Q: The target is a winged helix DNA-binding protein from Bacillota: MDENRRLEGLEEADFLFRRMVRRFVKERDRVSVDGVTLPGLMILNLIIREGEQRLGDLADRLDFTSGAITALCDKLDAAGFAARRRKEDDRRTVLLDITPAGRRMMERNRNVGEACISLLFGDFTEEELALLGRGFRRITDRLDGFSAAIMELARQNAEAPVPVPGQKRPRAARSRYLGY

The starting design is a 64-residue minibinder: MSKEDYQEILKLEKRARKALHNEGDVKKARKYTKQVKDILKESGNIDTEKGKGIQFDLWLMFIR

The predicted pose of the binder on its target:
């Protein structure tokens, strides 16, 4: 394989990978089930599993910001899927519970998770899935230390003598992912 | 579902998350999530609301 074909293959794989990741995040964030996004479904599911929740606990339990939790709870309340109340013996504590309408909405949509996997991977053969799995695992392993390696290269470049016009930098420096 | 069963499910979920996030070991994580499903079956909770909620979180574990 000549050097130009190798480089083109690397560039295509890099582009397709980054496009795929970007598109997945966009599509996931667009998902709405009866007007409820995935984070809202996670809040309702936590209540289903463990009962009524303190609003102040949700940010830490679900790894969201407090502002995001407040906005999600406002939307769930407006949709009629969750309700807030103050604790009788400590009115500083706001509790969130799922409503009967919220329980019905969660129940009618139980199949969504399995459908999502099938939409992306359902038509691949077992052999194709195995190849994808090996590729994804290798890429994921290489992401360990990825940012550190890029920042180290940038540090080295900043300490190098100012290049003479037309002088090339090392190959890795020309492959940088600026703007990510 | 008994408190003992729920606590065992929480322990298994924690082990599955460690296998996925710390070790990248999908087969090991699936071993633990299968044990969670077995507990749900043996306790008659596969089709209960709480059991379906637990199964939702098992699915999220692999996509989040």
């Amino acid at each position: 394989m000549d050097e130009n074909r190798r480089l083109e293959g690397l560039e295509e794989a890099d582009f397709l990978f980054r496009r795929m990741v970007r598109r997945f995040v966009k599509e996931r964030d667009r998902v709405s089930v009866d007007g409820v996004t995935l984070p809202g479904l996670m809040i309702l599911n936590l209540i289903i599993r463990e009962g009524e929740q303190r609003l102040g606990d949700l940010a830490d339990r679900l790894d969201f910001t407090s502002g995001a939790i407040t906005a999600l709870c406002d939307k769930l309340d407006a949709a009629g899927f969750a309700a807030r109340r103050r604790k009788e013996d400590d009115r500083r504590t706001v509790l969130l519970d799922i409503t009967p309408a919220g329980r019905r909405m969660m129940e009618r949509n139980r199949n969504v998770g399995e459908a999502c996997i099938s939409l992306l991977f359902g038509d691949f053969t077992e052999e194709e899935l195995a190849l994808l799995g090996r590729g994804f695992r290798r890429i994921t392993d290489r992401l360990d230390g990825f940012s550190a390696a890029i920042m180290e290269l940038a540090r080295q470049n900043a300490e190098a003598p100012v290049p003479v016009p037309g002088q090339k930098r090392p190959r890795a420096a020309r492959s940088r992912y600026l703007g990510y | 579902m008994s408190k003992e069963d729920y606590q065992e499910i929480l322990k298994l979920e924690k082990r599955a998350r460690k296998a996925l996030h710390n070790e990248g070991d999908v087969k090991k994580a699936r071993k633990y999530t299968k044990q969670v499903k077995d507990i749900l079956k043996e306790s008659g909770n596969i089709d209960t609301e709480k059991g379906k909620g637990i199964q939702f979180d098992l699915w999220l574990m692999f996509i989040r």

Where do they meet?

A: The binder's third helix, helped by its first, lies against a helical surface. The target offers Asn45 and Arg49 in the middle, hydrophobic Leu38 and Met42 to one side, and a charged stretch with Arg103, Glu107 and Arg110. All structures and binding changes here are computed, and none has been checked by measurement.

Q: What happens with L10A and L60F?

A: Binder Leu10 only grazes target Arg49 and Glu50, while Leu60 rests on target Leu38 and Met42. The mutant is a far poorer predicted binder, with no reliable placement on the target. Phenylalanine may be too bulky there, but either replacement could be responsible.

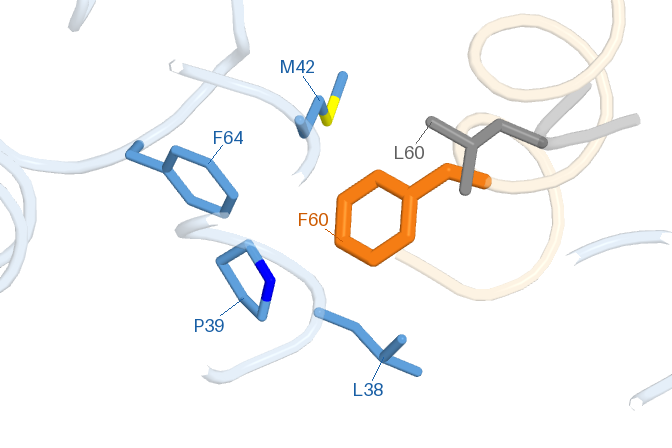
L60F near target Leu38, Pro39 and Met42, with the old side chain gray, the new one orange and target residues blue. Each close-up shows one of several predicted models, with close polar atoms joined by dashes; the text goes by what most predictions agree on, which may be fewer bonds.

Q: And G53H alone?

A: Binder Gly53 makes a backbone hydrogen bond to target Asn45. Histidine brings a predicted loss, and the binding position becomes uncertain. The helix probably lies too close to the target here to fit a ring.

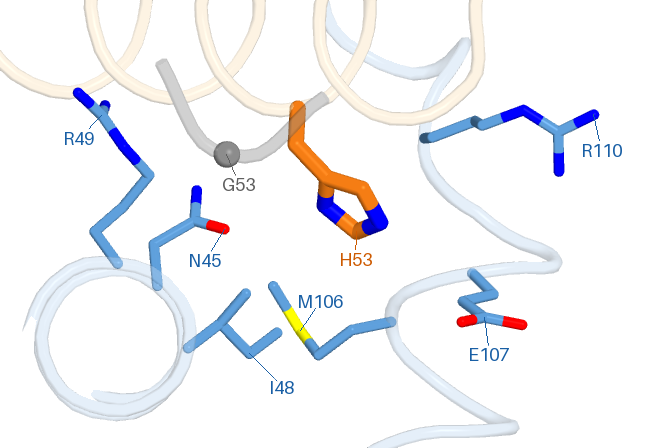
G53H beside target Asn45, Ile48 and Arg49.

Q: What about L60A with R64D?

A: Binder Leu60 touches target Leu38 and Met42, and Arg64, in the binder's tail, also touches Met42. The predicted loss is large, leaving no trustworthy contacts. Less hydrophobic surface and an added carboxylate may both suit this greasy patch poorly.

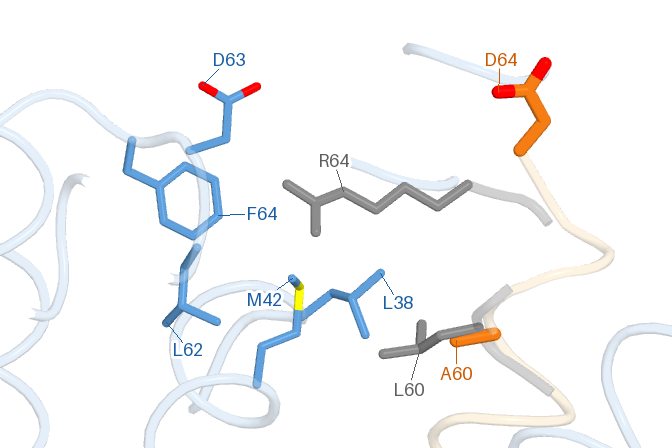
L60A and R64D, overlaid on the baseline pose, near target Leu38 and Met42.

Q: How do K50A and K52G fare?

A: Binder Lys50 lies against target Arg49, while Lys52 forms a salt bridge with target Glu107 and leans on Arg110. Predicted binding falls sharply, and no clear pose emerges. Both replacements remove packing surface, and glycine may also loosen the helix.

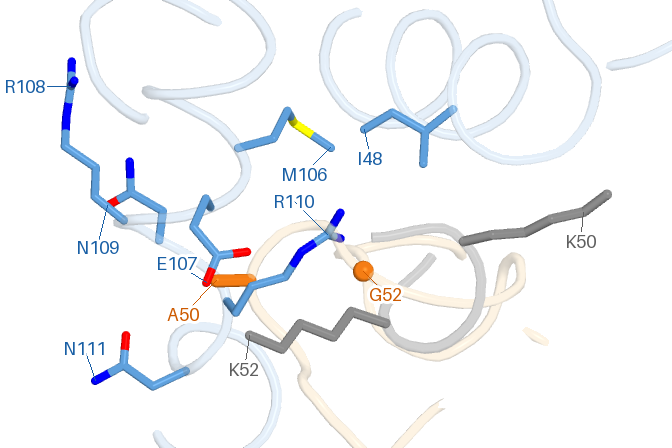
K50A and K52G, overlaid on the baseline pose, near target Ile48, Glu107 and Arg110.

Q: What do E49W and F56S do?

A: Binder Glu49 touches target Ile48 and forms a salt bridge with Arg103; binder Phe56 covers target Asn45. This is a much poorer predicted binder, without a dependable pose. Losing the charge pair, the phenyl ring or both could explain it.

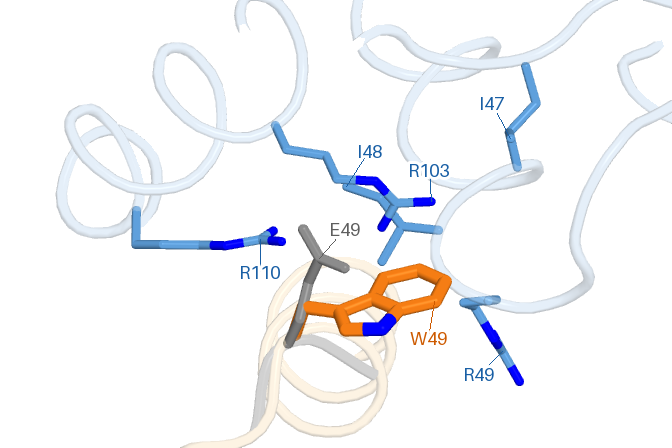
E49W, overlaid on the baseline pose, near target Ile48 and Arg103.

Q: And F56L with W59V?

A: Binder Phe56 sits on target Asn45, and Trp59 lies against target Gly113, hydrogen bonding to its backbone. The pair gives a large predicted loss and an unresolved interface. The smaller side chains may leave gaps, though their effects cannot be separated.

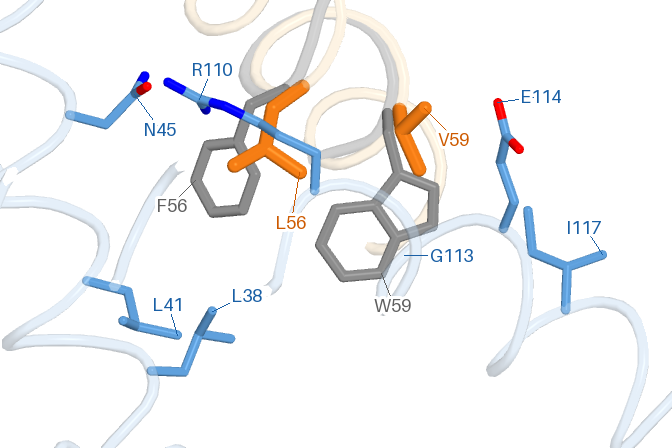
F56L and W59V, overlaid on the baseline pose, near target Leu41, Asn45 and Gly113.

Q: What does D57W do?

A: Binder Asp57 hydrogen bonds to target Asn45 and forms a salt bridge with Arg49. Tryptophan makes a far poorer predicted binder that cannot be placed reliably. A large neutral ring probably cannot stand in for a compact carboxylate serving both partners.

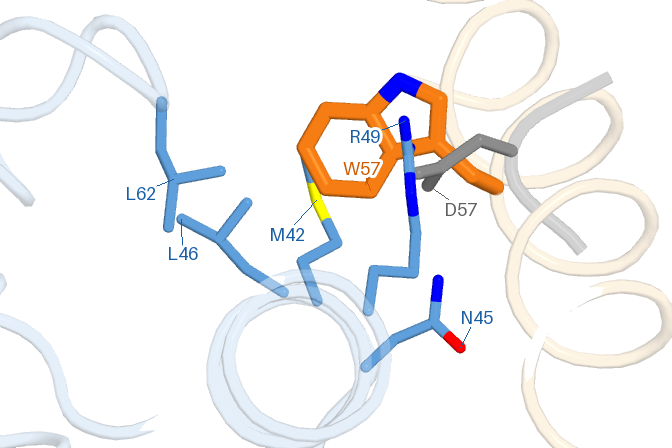
D57W among target Met42, Asn45 and Arg49.

Q: How about L10R and E49K?

A: Binder Leu10 skims target Arg49 and Glu50, and binder Glu49 pairs with target Arg103. A large predicted loss follows, with no settled pose. Lysine would plausibly repel Arg103, although the new arginine may contribute too.

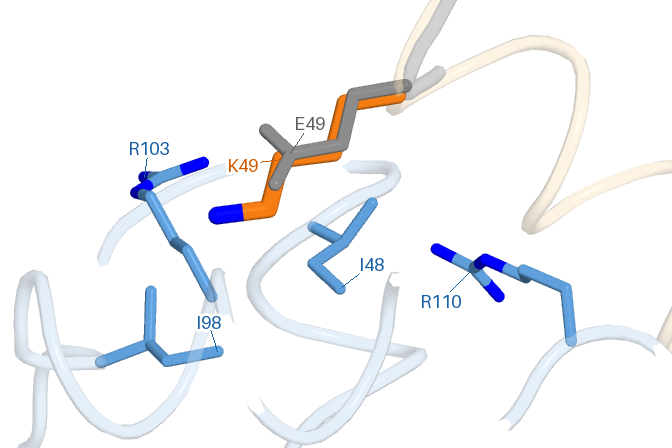
E49K, overlaid on the baseline pose, near target Ile48, Arg103 and Arg110.

Q: What comes of K52R with D57F?

A: Binder Lys52 pairs with target Glu107, while Asp57 holds target Asn45 and Arg49. The mutant is a much poorer predicted binder, and its contacts are uncertain. Since arginine keeps the positive charge, the missing aspartate is the likelier cause, in line with D57W.

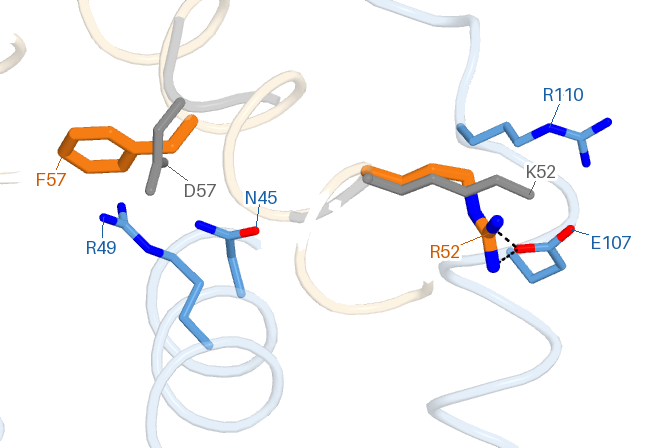
K52R and D57F with target Asn45, Arg49, Glu107 and Arg110.

Q: And K50L together with G53H?

A: Binder Lys50 touches target Arg49, and Gly53 bonds to target Asn45. The predicted loss is large, with no convincing pose. It exceeds the loss from G53H alone, suggesting that leucine adds a cost of its own.

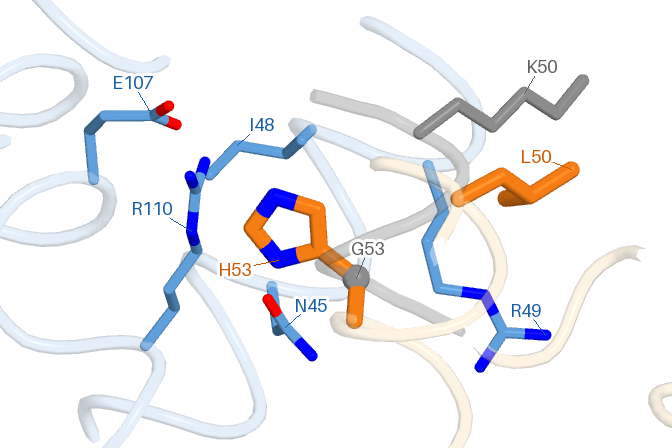
K50L and G53H near target Asn45, Ile48 and Arg49.

Q: What about K52E by itself?

A: Binder Lys52 bridges to target Glu107 and rests against Arg110. Reversing its charge causes a large predicted loss and leaves the placement in doubt. Repulsion from Glu107 is a reasonable explanation.

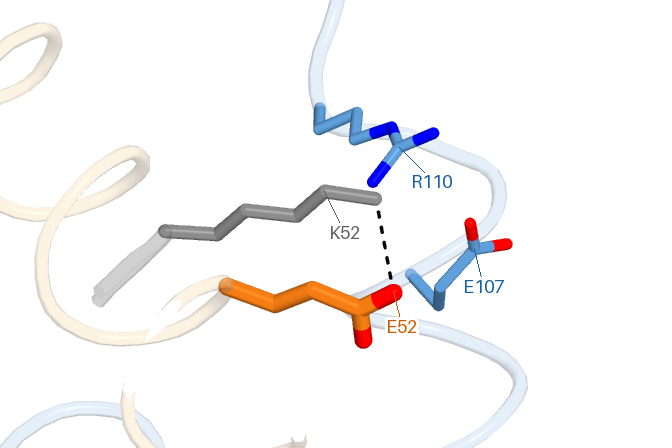
K52E beside target Glu107 and Arg110.

Q: How do E13W and E49F fare?

A: Binder Glu13 and Glu49 form salt bridges with target Arg49 and Arg103, respectively. With aromatics in their place, predicted binding is far poorer and no firm pose appears. The target's arginines seem to favor acidic partners, though neither replacement is isolated here.

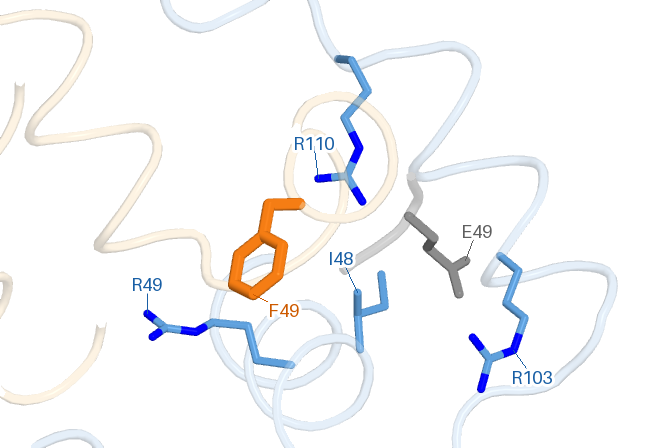
E49F, overlaid on the baseline pose, near target Ile48, Arg49 and Arg103.

Q: What happens with R64F?

A: Binder Arg64 rests on target Met42. The mutant is a better predicted binder and replaces the starting design as the baseline. Binder Phe64 now lies against target Arg28 and Leu38, probably suiting the largely hydrophobic patch better than a charge does. Elsewhere, binder Lys50 gains a hydrogen bond to the backbone of target Arg49, and Phe56 reaches target Leu41 and Met106. Binder Leu60 loses contact with target Leu38 and Met42.

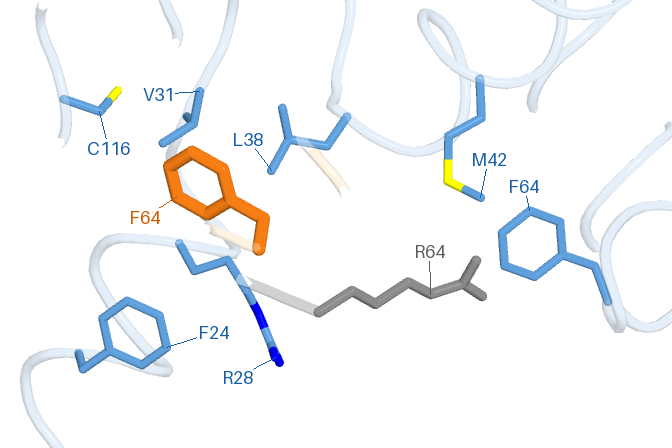
R64F among target Phe24, Arg28, Leu38 and Met42.

Q: On that baseline, what do G53Y and W59I do?

A: Binder Gly53 bonds to target Asn45, while Trp59 covers target Val112 and Gly113 and bonds to the latter's backbone. The result is a large predicted loss, without a credible pose. Tyrosine may crowd the interface as histidine seems to, but isoleucine's share is unknown.

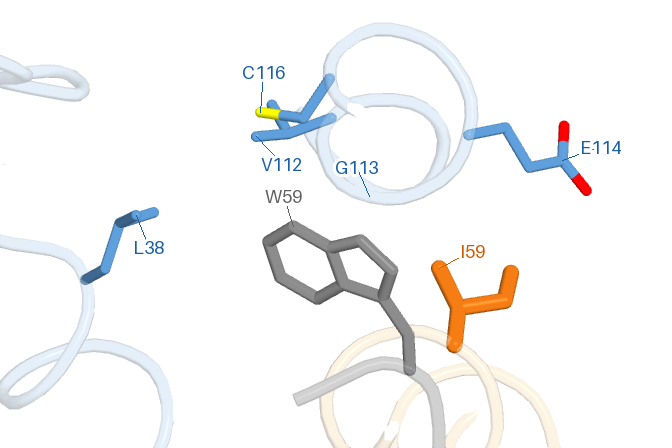
W59I near target Val112, Gly113 and Cys116.

Q: And E49N alone?

A: Binder Glu49 still touches target Ile48 and pairs with Arg103. Asparagine yields a far poorer predicted binder with no dependable contacts. It is polar but shorter and neutral, so this position probably needs glutamate's charge, reach or both. That fits the mutants carrying tryptophan, lysine and phenylalanine here.

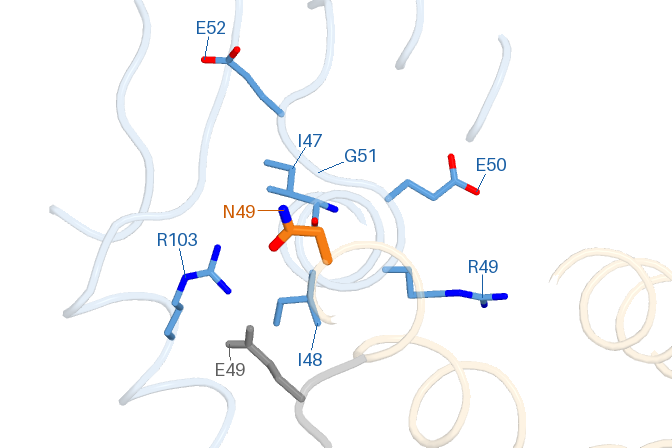
E49N, overlaid on the baseline pose, near target Ile48 and Arg103.

Q: What about Y6R with F56R?

A: Binder Tyr6 hydrogen bonds to target Arg49 and Glu50, and Phe56 nestles against target Leu41 and Met106. Predicted binding drops steeply, and the pose is uncertain. Placing a charge against hydrophobic residues could be costly, as could losing tyrosine's bonds.

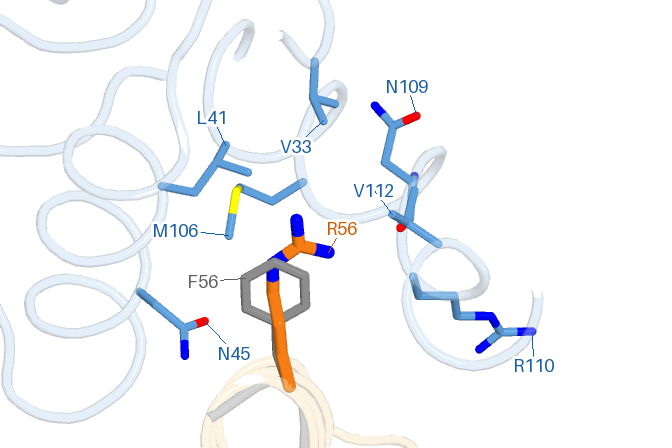
F56R, overlaid on the baseline pose, near target Leu41, Met106 and Arg110.

Q: How do K52W and W59N fare?

A: Binder Lys52 pairs with target Glu107 but also lies close to the like-charged Arg110. Binder Trp59 contacts target Val112 and Gly113. Together the replacements give a predicted gain, and both join the baseline.

Binder Trp52 lies against target Glu107 and Arg110, and Asn59 touches target Gly113 and Ile117, while binder Phe56 loses target Met106. Tryptophan may make up for the salt bridge with broad packing and less repulsion, whereas glycine offers no side chain and glutamate an unfavorable charge. Neither replacement can take the credit alone.

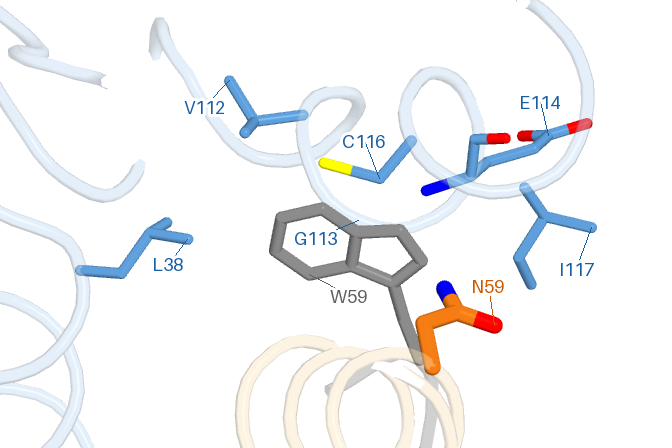
W59N near target Val112, Gly113 and Ile117.

Q: What comes of G53A with L60V?

A: Binder Gly53 bonds to target Asn45, and in this baseline Leu60 again touches target Met42. This mutant is a better predicted binder, so both replacements are kept. Binder Ala53 retains the backbone bond and adds packing against target Ile48 and Arg49. Binder Val60 only brushes target Gly113 and Cys116, while Phe56 gains contact with Gly113. A methyl group plausibly fills a space too tight for histidine or tyrosine, though valine's contribution is not separated.

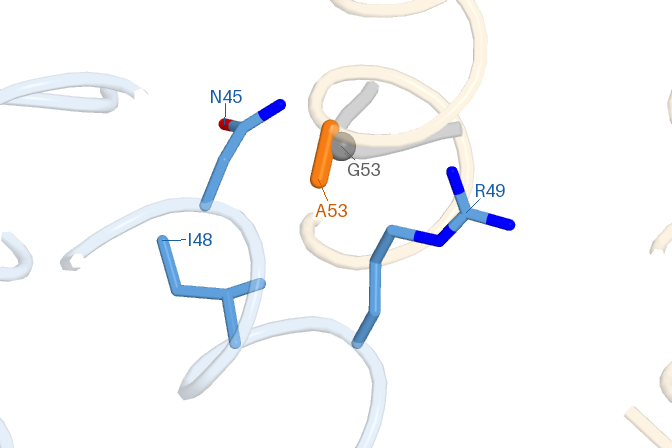
G53A beside target Asn45, Ile48 and Arg49.

Q: Which design is best overall?

A: The one carrying K52W, G53A, W59N, L60V and R64F, a far better predicted binder than the start, with a confidently modelled interface: MSKEDYQEILKLEKRARKALHNEGDVKKARKYTKQVKDILKESGNIDTEKGWAIQFDLNVMFIF

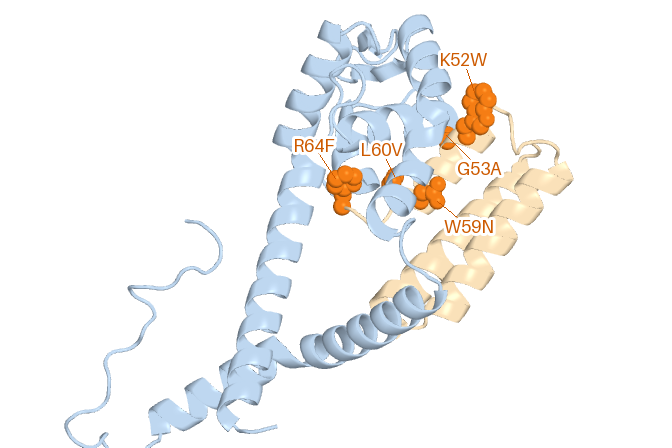
The whole final complex, with the target pale blue, the binder pale orange and side chains that differ from the start as orange spheres.

Q: So what does this target want from a binder?

A: The predictions favor acidic partners for its arginines: binder Glu49 for target Arg103, and Asp57 for target Arg49 and Asn45. Single replacements support both. Binder Tyr6, Glu13, Lys50 and Ile54 also surround target Arg49, though their individual importance is less certain.

Around these polar contacts, they favor aromatic packing. The clearest case is binder Phe64, which ends up against target Leu38, Pro39 and Met42. Paired replacements also point to Trp52 over target Glu107 and Arg110, and to keeping Phe56 against target Leu41, Asn45, Val112 and Gly113. Binder position 53 appears to need a small residue, while 59 and 60 accept asparagine and valine in the combinations seen.

The predictions argue against rings at binder positions 53 and 57, a negative charge at 52, and giving up the carboxylate at 49 or 57.